Biochemist: The target is a peptidase C39 domain-containing protein from Chloroflexota, and the binder is a 93-residue helical minibinder.

Target sequence: MPKPSIIPLEHHQQEHSASCLAACAVMVWSHLGVSVPEAEMRRILKTRPYAGAHPINLLRLSELGYTGWPFEGTEQGLRQRVVEGQPVIVCLWTAVLRHWADRSGADYQHTVVVVGWDDSSVLVHDPVLQYGPIELSWSEFRDTWRYTRQMMAVIEPSE

Starting binder: GEEELEARLQAEILALQRQLLETHDELQDAQASPEETREKYQKVYSIYQQMLDLMAQIIAVNERKGDYKEAQRVLNARNWFARLSEDVKREYL

Structure prediction before any mutation:
């Protein structure tokens, strides 16, 4: 499988500690040409302060003409979606991520957007950060993604 | 034909999605008693089971049509919903 070009995604830092899913959806919608403030996306996804939004809330996008079904992915499927130019929302456990080591050791489910990969690394926009994308080694990525049973989602126009 | 059946199955899934999301909204309401909370999780589980059945039917429709890519996409989503269904049963029921 050929190495993909990096998907040009405008980075968006999450506005609240629990708004990672909304931030990821903002970034992906912006890639599709839809610009909304994160506050609006938090309302659409029913994001709660501190508790956040479970990935099932991506199903709410169906009322707006987009599909976003979470599904159990494979590494091959993830690579292929990125080759096809589709940014991919994934859910990771934060415990083994190096860039999370300084954040009080929080260990919970967190979402990021995959925009590229090569033989050694995966490029992600992590909305916890002020900027992106950043590189994760495949080892880090696999370790954290496996804990969520490789949850991934792709947001597409319906039809 | 198969297209009409698939459209009907998709409409039924959308109706279940709305019910599922409404029930999740109710569960986020901190005012529910423990008994009411368990009843809502039983409802969530029942909705998941119905969605899994409809997804199996959509998979079969797409296999009969030779659309194996779509059948696989629905299967991947079904696997994820099946895991959520089992998590609800284990944790709350």
């Amino acid at each position: 499988m050929p190495k993909p070009s990096i998907i040009p995604l405008e980075h968006h830092q999450q506005e609240h500690s629990a708004s990672c899913l909304a931030a990821c959806a903002v970034m992906v919608w912006s890639h599709l040409g839809v610009s909304v403030p994160e506050a609006e996306m938090r309302r659409i996804l029913k994001t709660r302060p501190y508790a956040g939004a479970h990935p099932i809330n991506l199903l709410r996008l169906s009322e707006l003409g987009y599909t976003g079904w979470p599904f159990e992915g494979t590494e091959q499927g993830l690579r292929q979606r990125v080759v096809e130019g589709q940014p991919v929302i994934v859910c990771l456990w934060t415990a083994v991520l190096r860039h999370w080591a300084d954040r009080s050791g929080a260990d919970y489910q967190h979402t990021v957007v995959v925009v590229g990969w090569d033989d050694s690394s995966v490029l992600v926009h992590d909305p916890v950060l002020q900027y992106g994308p950043i590189e994760l080694s495949w080892s880090e990525f696999r370790d954290t993604w496996r804990y969520t049973r490789q949850m991934m989602a792709v947001i597409e126009p319906s039809e | 034909g198969e297209e009409e059946l698939e459209a009907r199955l998709q409409a039924e899934i959308l109706a279940l999605q709305r019910q599922l999301l409404e029930t999740h909204d109710e569960l986020q309401d901190a005012q529910a008693s423990p008994e009411e909370t368990r009843e809502k999780y039983q409802k969530v589980y029942s909705i998941y089971q119905q969605m899994l059945d409809l997804m199996a039917q959509i998979i079969a429709v797409n296999e009969r049509k030779g659309d194996y890519k779509e059948a696989q996409r629905v299967l991947n989503a079904r696997n994820w919903f099946a895991r959520l269904s089992e998590d609800v049963k284990r944790e709350y029921l």

What is the site like?

Structural biologist: The target offers a hydrophobic patch around I56, L59, W69 and F71, bordered by charged residues such as R60, E63 and R149. All structures and binding outcomes here are computed predictions, not measurements.

Biochemist: Each round builds on the current lead, initially the starting binder. What about Q17M, in helix 1?

Structural biologist: Q17 rests on target L59. The variant is expected to be a much weaker binder. It has no reliable placement, so contacts cannot explain why.

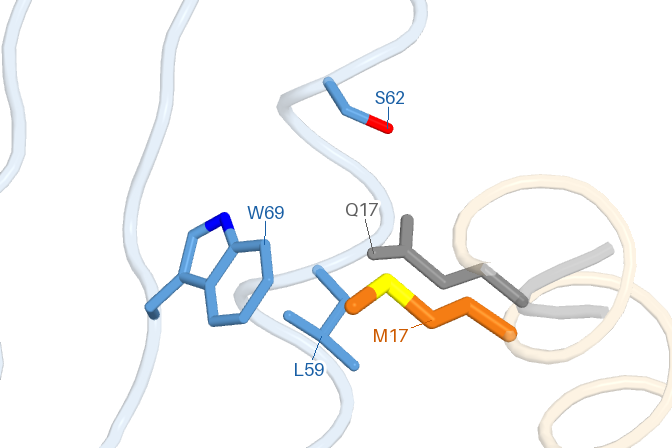
Q17M near target L59, S62 and W69, with the old side chain gray, the new one orange and target residues blue. Each close-up shows one of several predicted models, with close polar atoms joined by dashes; the discussion ignores those that don't recur across predictions.

Biochemist: And L20I, a turn along?

Structural biologist: L20 touches target I56. Predicted binding is about the same, so leucine stays. Isoleucine, similarly sized and nonpolar, keeps that contact.

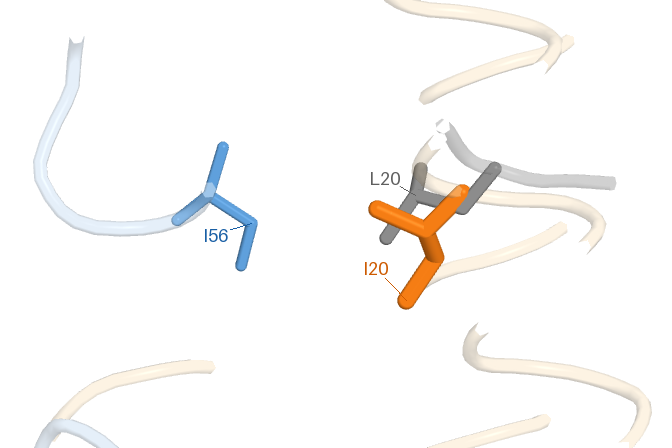
L20I beside target I56.

Biochemist: What does L84V do in helix 3?

Structural biologist: L84 lies against target H54. This design is expected to be a much stronger binder and becomes the current lead. Valine only grazes H54, while binder N79 gains contact with target E72. The shorter side chain may let the helix settle better.

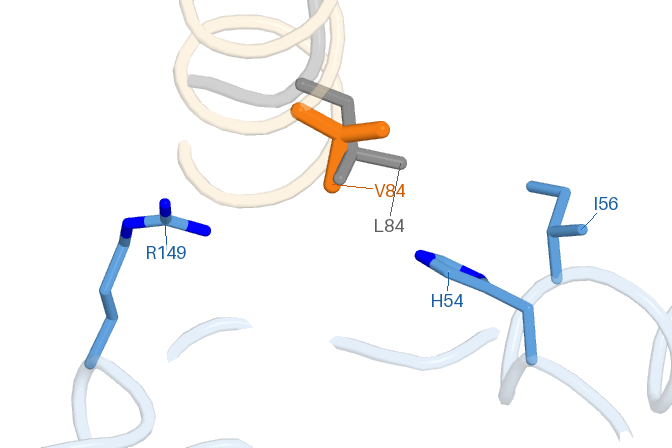
L84V with target H54, I56 and R149.

Biochemist: With V84 kept, how does L20F/Q28D/Y48M/F81I fare?

Structural biologist: Binder L20, Y48 and F81 converge on target I56 from three helices. F81 also meets target L59 and W69, and Q28 meets target R48. A far weaker binder is expected, with no dependable placement. Reshaping the hydrophobic cluster may spoil its fit, though no edit is isolated.

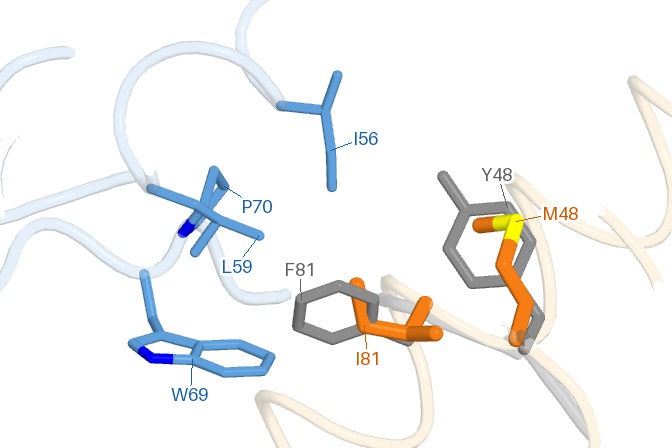
F81I and Y48M near target I56, L59 and W69.

Biochemist: What about Q28Y/Y48L/A77W/W80I?

Structural biologist: Q28, Y48 and A77 touch target R48, I56 and W69 respectively, while W80 spans a surface including target H54, F71 and M151. This is expected to be a much weaker binder. Its placement is uncertain; losing the broad indole or crowding position 77 could be responsible.

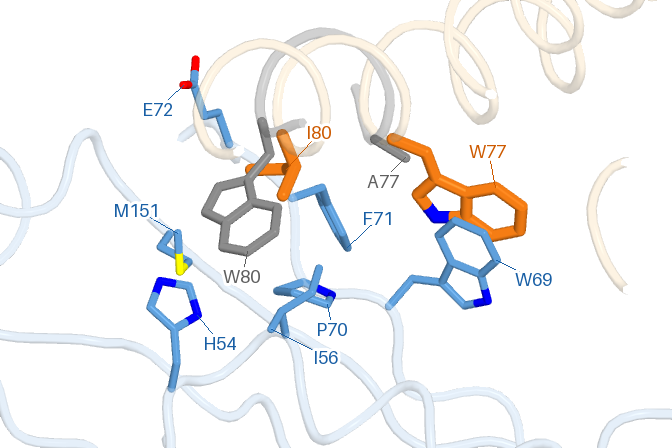
W80I and A77W near target H54, W69, F71 and M151.

Biochemist: And Q17V/D25E/N76P/W80F?

Structural biologist: In the current lead, Q17 hydrogen-bonds to target S62, W69 and the L59 backbone. D25 pairs with target R60, N76 meets target F71 and E72, and W80 covers its broad patch. Expect a much weaker binder. E25 and P76 keep those contacts, but F80 reaches only target P70 and F71, making the smaller ring a plausible cause.

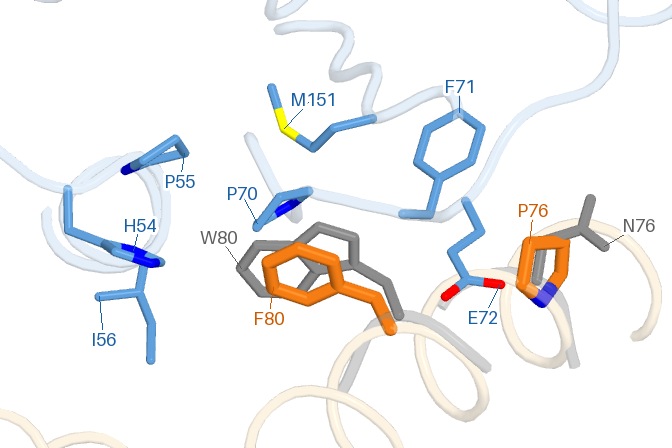
W80F and N76P with target H54, P70, F71 and E72.

Biochemist: What happens with I13M/L14F/Q28R/N79Q?

Structural biologist: I13 contacts target W69, L14 grazes target S62, and Q28 and N79 meet target R48 and E72. The combination is expected to be a far weaker binder. M13, F14 and Q79 keep their partners, but R28 sits near target K46 and R48, suggesting repulsion between positive charges.

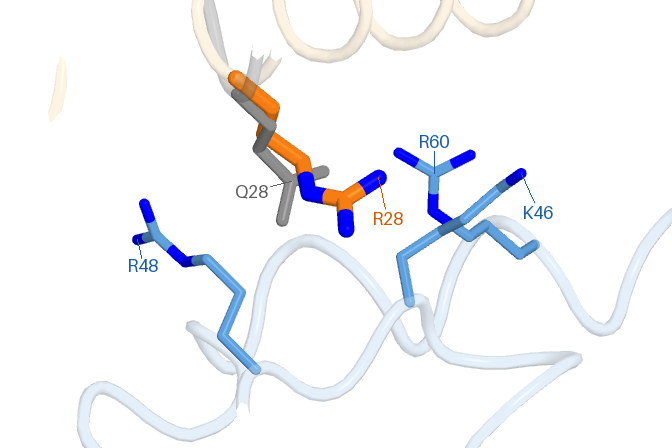
Q28R near target K46, R48 and R60.

Biochemist: How about Q17A/E39A/N76R/R83Y?

Structural biologist: Q17 makes its hydrogen bonds, E39 has no steady partner, N76 meets target F71 and E72, and R83 lies against target R149. This one is expected to be a stronger binder and becomes the current lead. Y83 contacts target T148 and R149 and hydrogen-bonds to the target Y147 backbone, while R76 preserves the old contacts. Binder A17 and M51 touch target W69, and N79 hydrogen-bonds to target E72. Relieving repulsion at position 83 may help, but no edit earns the credit alone.

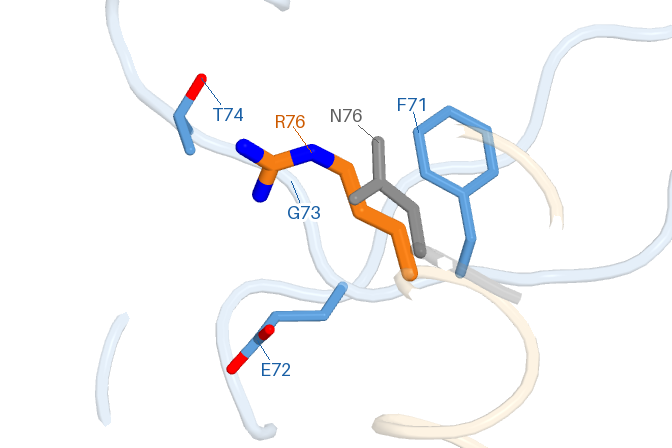
N76R beside target F71, E72, G73 and T74.

Biochemist: Carrying those forward, what of L14P/R18P/R76E/Y83E?

Structural biologist: L14 now touches target W69, R18 forms a salt bridge with target E63, and R76 and Y83 sit as just described. A much weaker binder is expected. E76 keeps its contacts and E83 pairs with target R149, but neither proline holds a contact. Lacking a backbone amide hydrogen, proline probably disrupts helix 1.

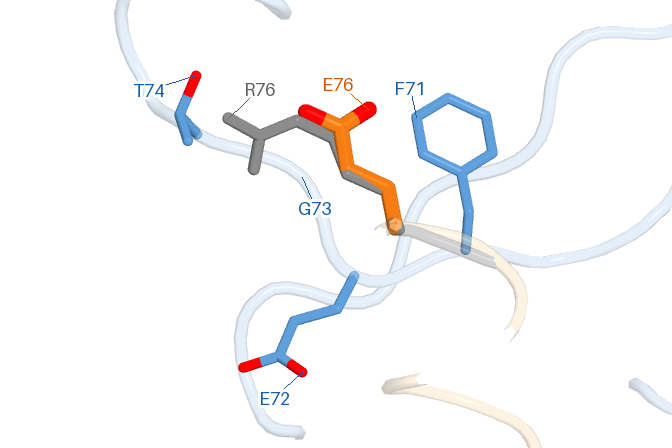
R76E beside target F71, E72, G73 and T74.

Biochemist: And I13L alone?

Structural biologist: I13 leans on target W69. The variant is expected to be a comparable binder and is not kept. Leucine touches the same ring, so either shape seems adequate.

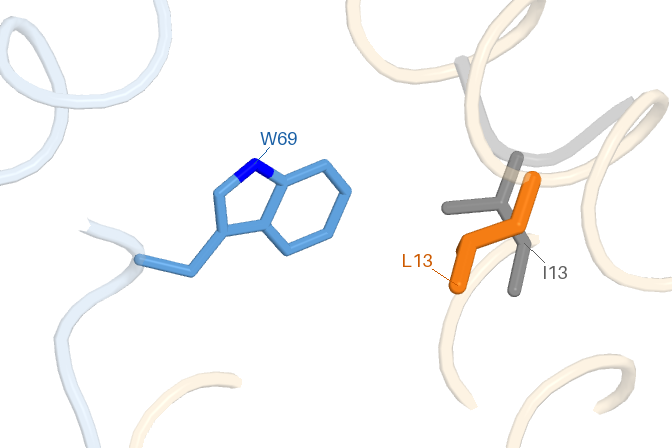
I13L against target W69.

Biochemist: What does the round with R18A/L21A/R76K/A77L give?

Structural biologist: R18 pairs with target E63, L21 covers target L59 and R60, R76 meets target F71 and E72, and A77 skims target P70 and F71. The expectation is a far weaker binder, without a trustworthy placement. Trimming helix 1 contacts and enlarging position 77 could both contribute.

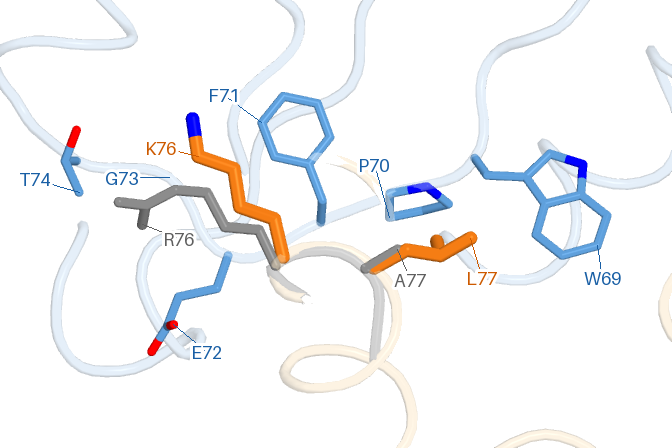
R76K and A77L overlaid on the earlier pose, near target P70, F71 and E72.

Biochemist: What about A77E by itself?

Structural biologist: A77 only brushes target P70 and F71. With glutamate, the design is expected to be a much weaker binder. E77 grazes F71 and the binder shifts, separating R76 from target F71 and W80 from target I56. There may be little room here for a larger, charged group.

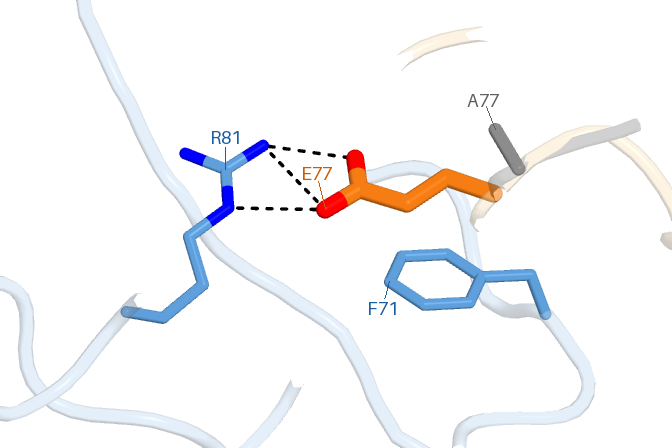
A77E near target F71 and R81, with the old binder overlaid on the new pose.

Biochemist: And A17V/R18K/L21S/M51L?

Structural biologist: A17 and M51 touch target W69, R18 pairs with target E63, and L21 covers target L59 and R60. This is expected to be a far weaker binder. It shifts, bringing V17 and L51 onto target I56, leaving K18 and S21 with glancing contacts and breaking binder D25's salt bridge. Together, the edits seem to dislodge helix 1.

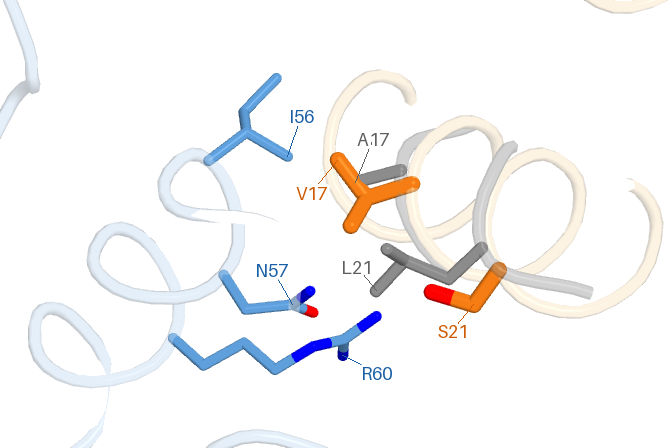
A17V and L21S near target I56, N57 and R60, with the old binder overlaid on the new pose.

Biochemist: How does L14Q fare?

Structural biologist: L14 rests on target W69. A similarly strong binder is expected, and leucine stays. Glutamine only skims target S62 and W69, suggesting this contact contributes little.

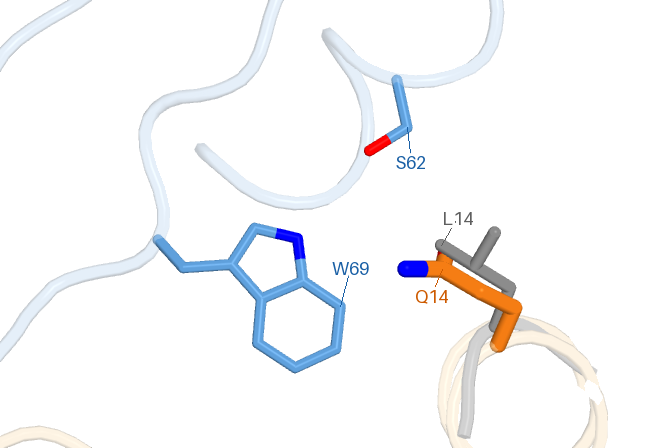
L14Q near target S62 and W69.

Biochemist: What about A17K?

Structural biologist: A17 also touches target W69. The lysine variant is expected to be a weaker binder, although it keeps W69, reaches target L59 and hydrogen-bonds to target S62. The contacts don't explain this; partly burying a charge may be costly.

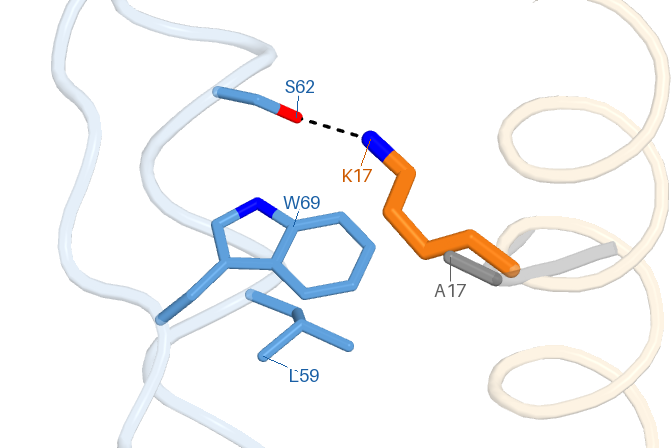
A17K with target L59, S62 and W69.

Biochemist: And W80F on its own?

Structural biologist: W80 spans target H54, P55, I56, P70, F71 and M151. A much weaker binder is expected. Phenylalanine loses H54, P55 and I56, and binder L20 and Y83 also lose contacts. The larger indole appears necessary to bridge this surface.

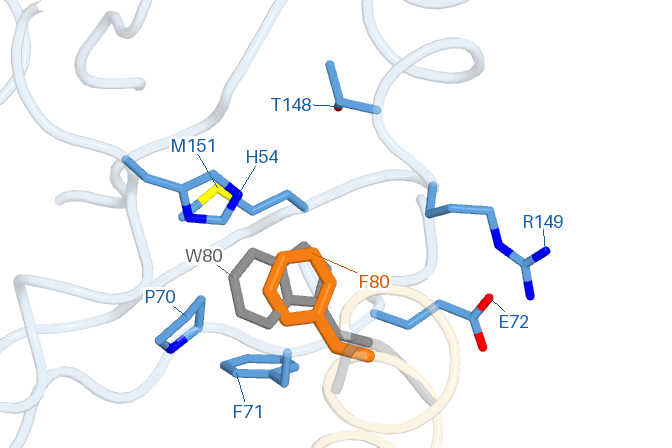
W80F with target H54, P70, F71 and M151.

Biochemist: What comes of R18H/M51I/W80Y/F81M?

Structural biologist: R18 pairs with target E63, M51 meets target W69, W80 bridges that surface, and F81 covers target I56, L59 and W69. The result is expected to be a far weaker binder. H18 loses the salt bridge, I51 has no steady partner, Y80 reaches no further than phenylalanine, and M81 keeps only I56. Reduced hydrophobic coverage is a likely contributor.

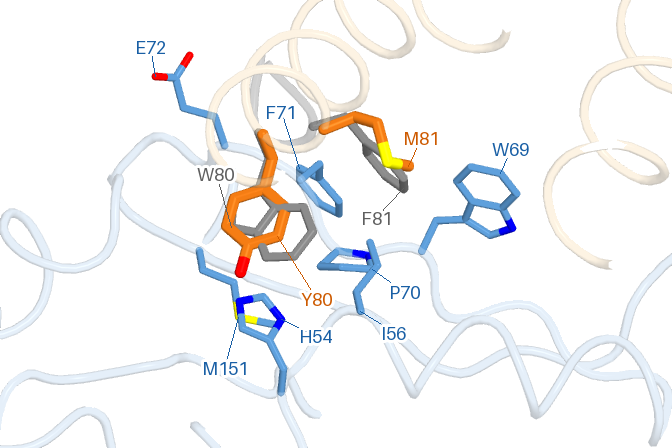
W80Y and F81M near target I56, W69, F71 and M151.

Biochemist: And F81N?

Structural biologist: F81 sits on target I56, L59 and W69. With asparagine, expect a much weaker binder. No reliable placement emerges; a small polar amide probably cannot replace a ring on this nonpolar patch.

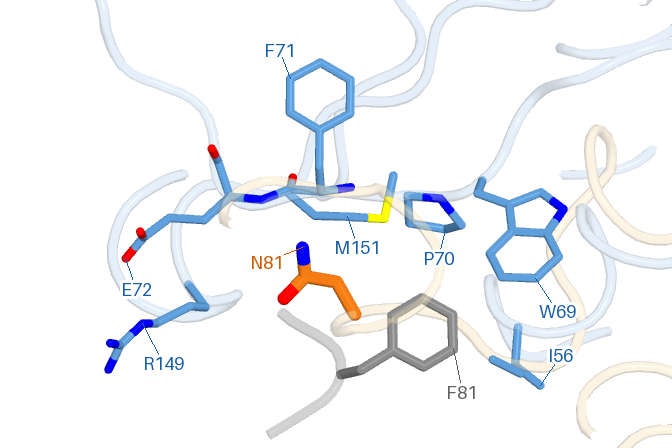
F81N overlaid on the earlier pose, near target I56, W69 and P70.

Biochemist: Which design comes out best overall?

Structural biologist: The one carrying Q17A/E39A/N76R/R83Y/L84V. It is expected to be a much stronger binder than the start, with a confidently modelled interface.

Final binder: GEEELEARLQAEILALARQLLETHDELQDAQASPEETRAKYQKVYSIYQQMLDLMAQIIAVNERKGDYKEAQRVLRARNWFAYVSEDVKREYL

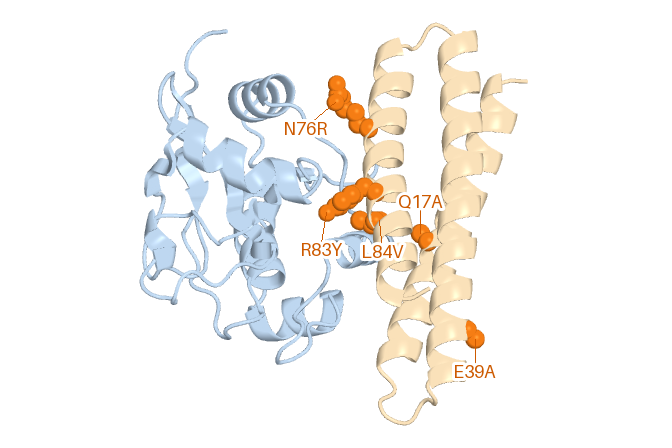
The final complex, with the target pale blue, the binder pale orange and side chains differing from the start as orange spheres.

Biochemist: So what does this target want from a binder?

Structural biologist: The predictions favor an aromatic center: tryptophan at binder position 80, bridging target H54, I56 and F71, and phenylalanine at 81, covering target I56, L59 and W69. Binder L20, L21, Y48, M51 and M55 extend the hydrophobic face, while R18 and D25 pair with target E63 and R60.

They also favor compact side chains nearby: valine at 84, alanine at 77 and, within a combined edit, alanine at 17 alongside tyrosine at 83. Positions 13, 14 and 20 tolerate some substitution. They argue against shrinking the central aromatics or putting glutamate at 77, or methionine or lysine at 17. Less directly, they discourage prolines in helix 1 and positive charges facing target K46, R48 or R149.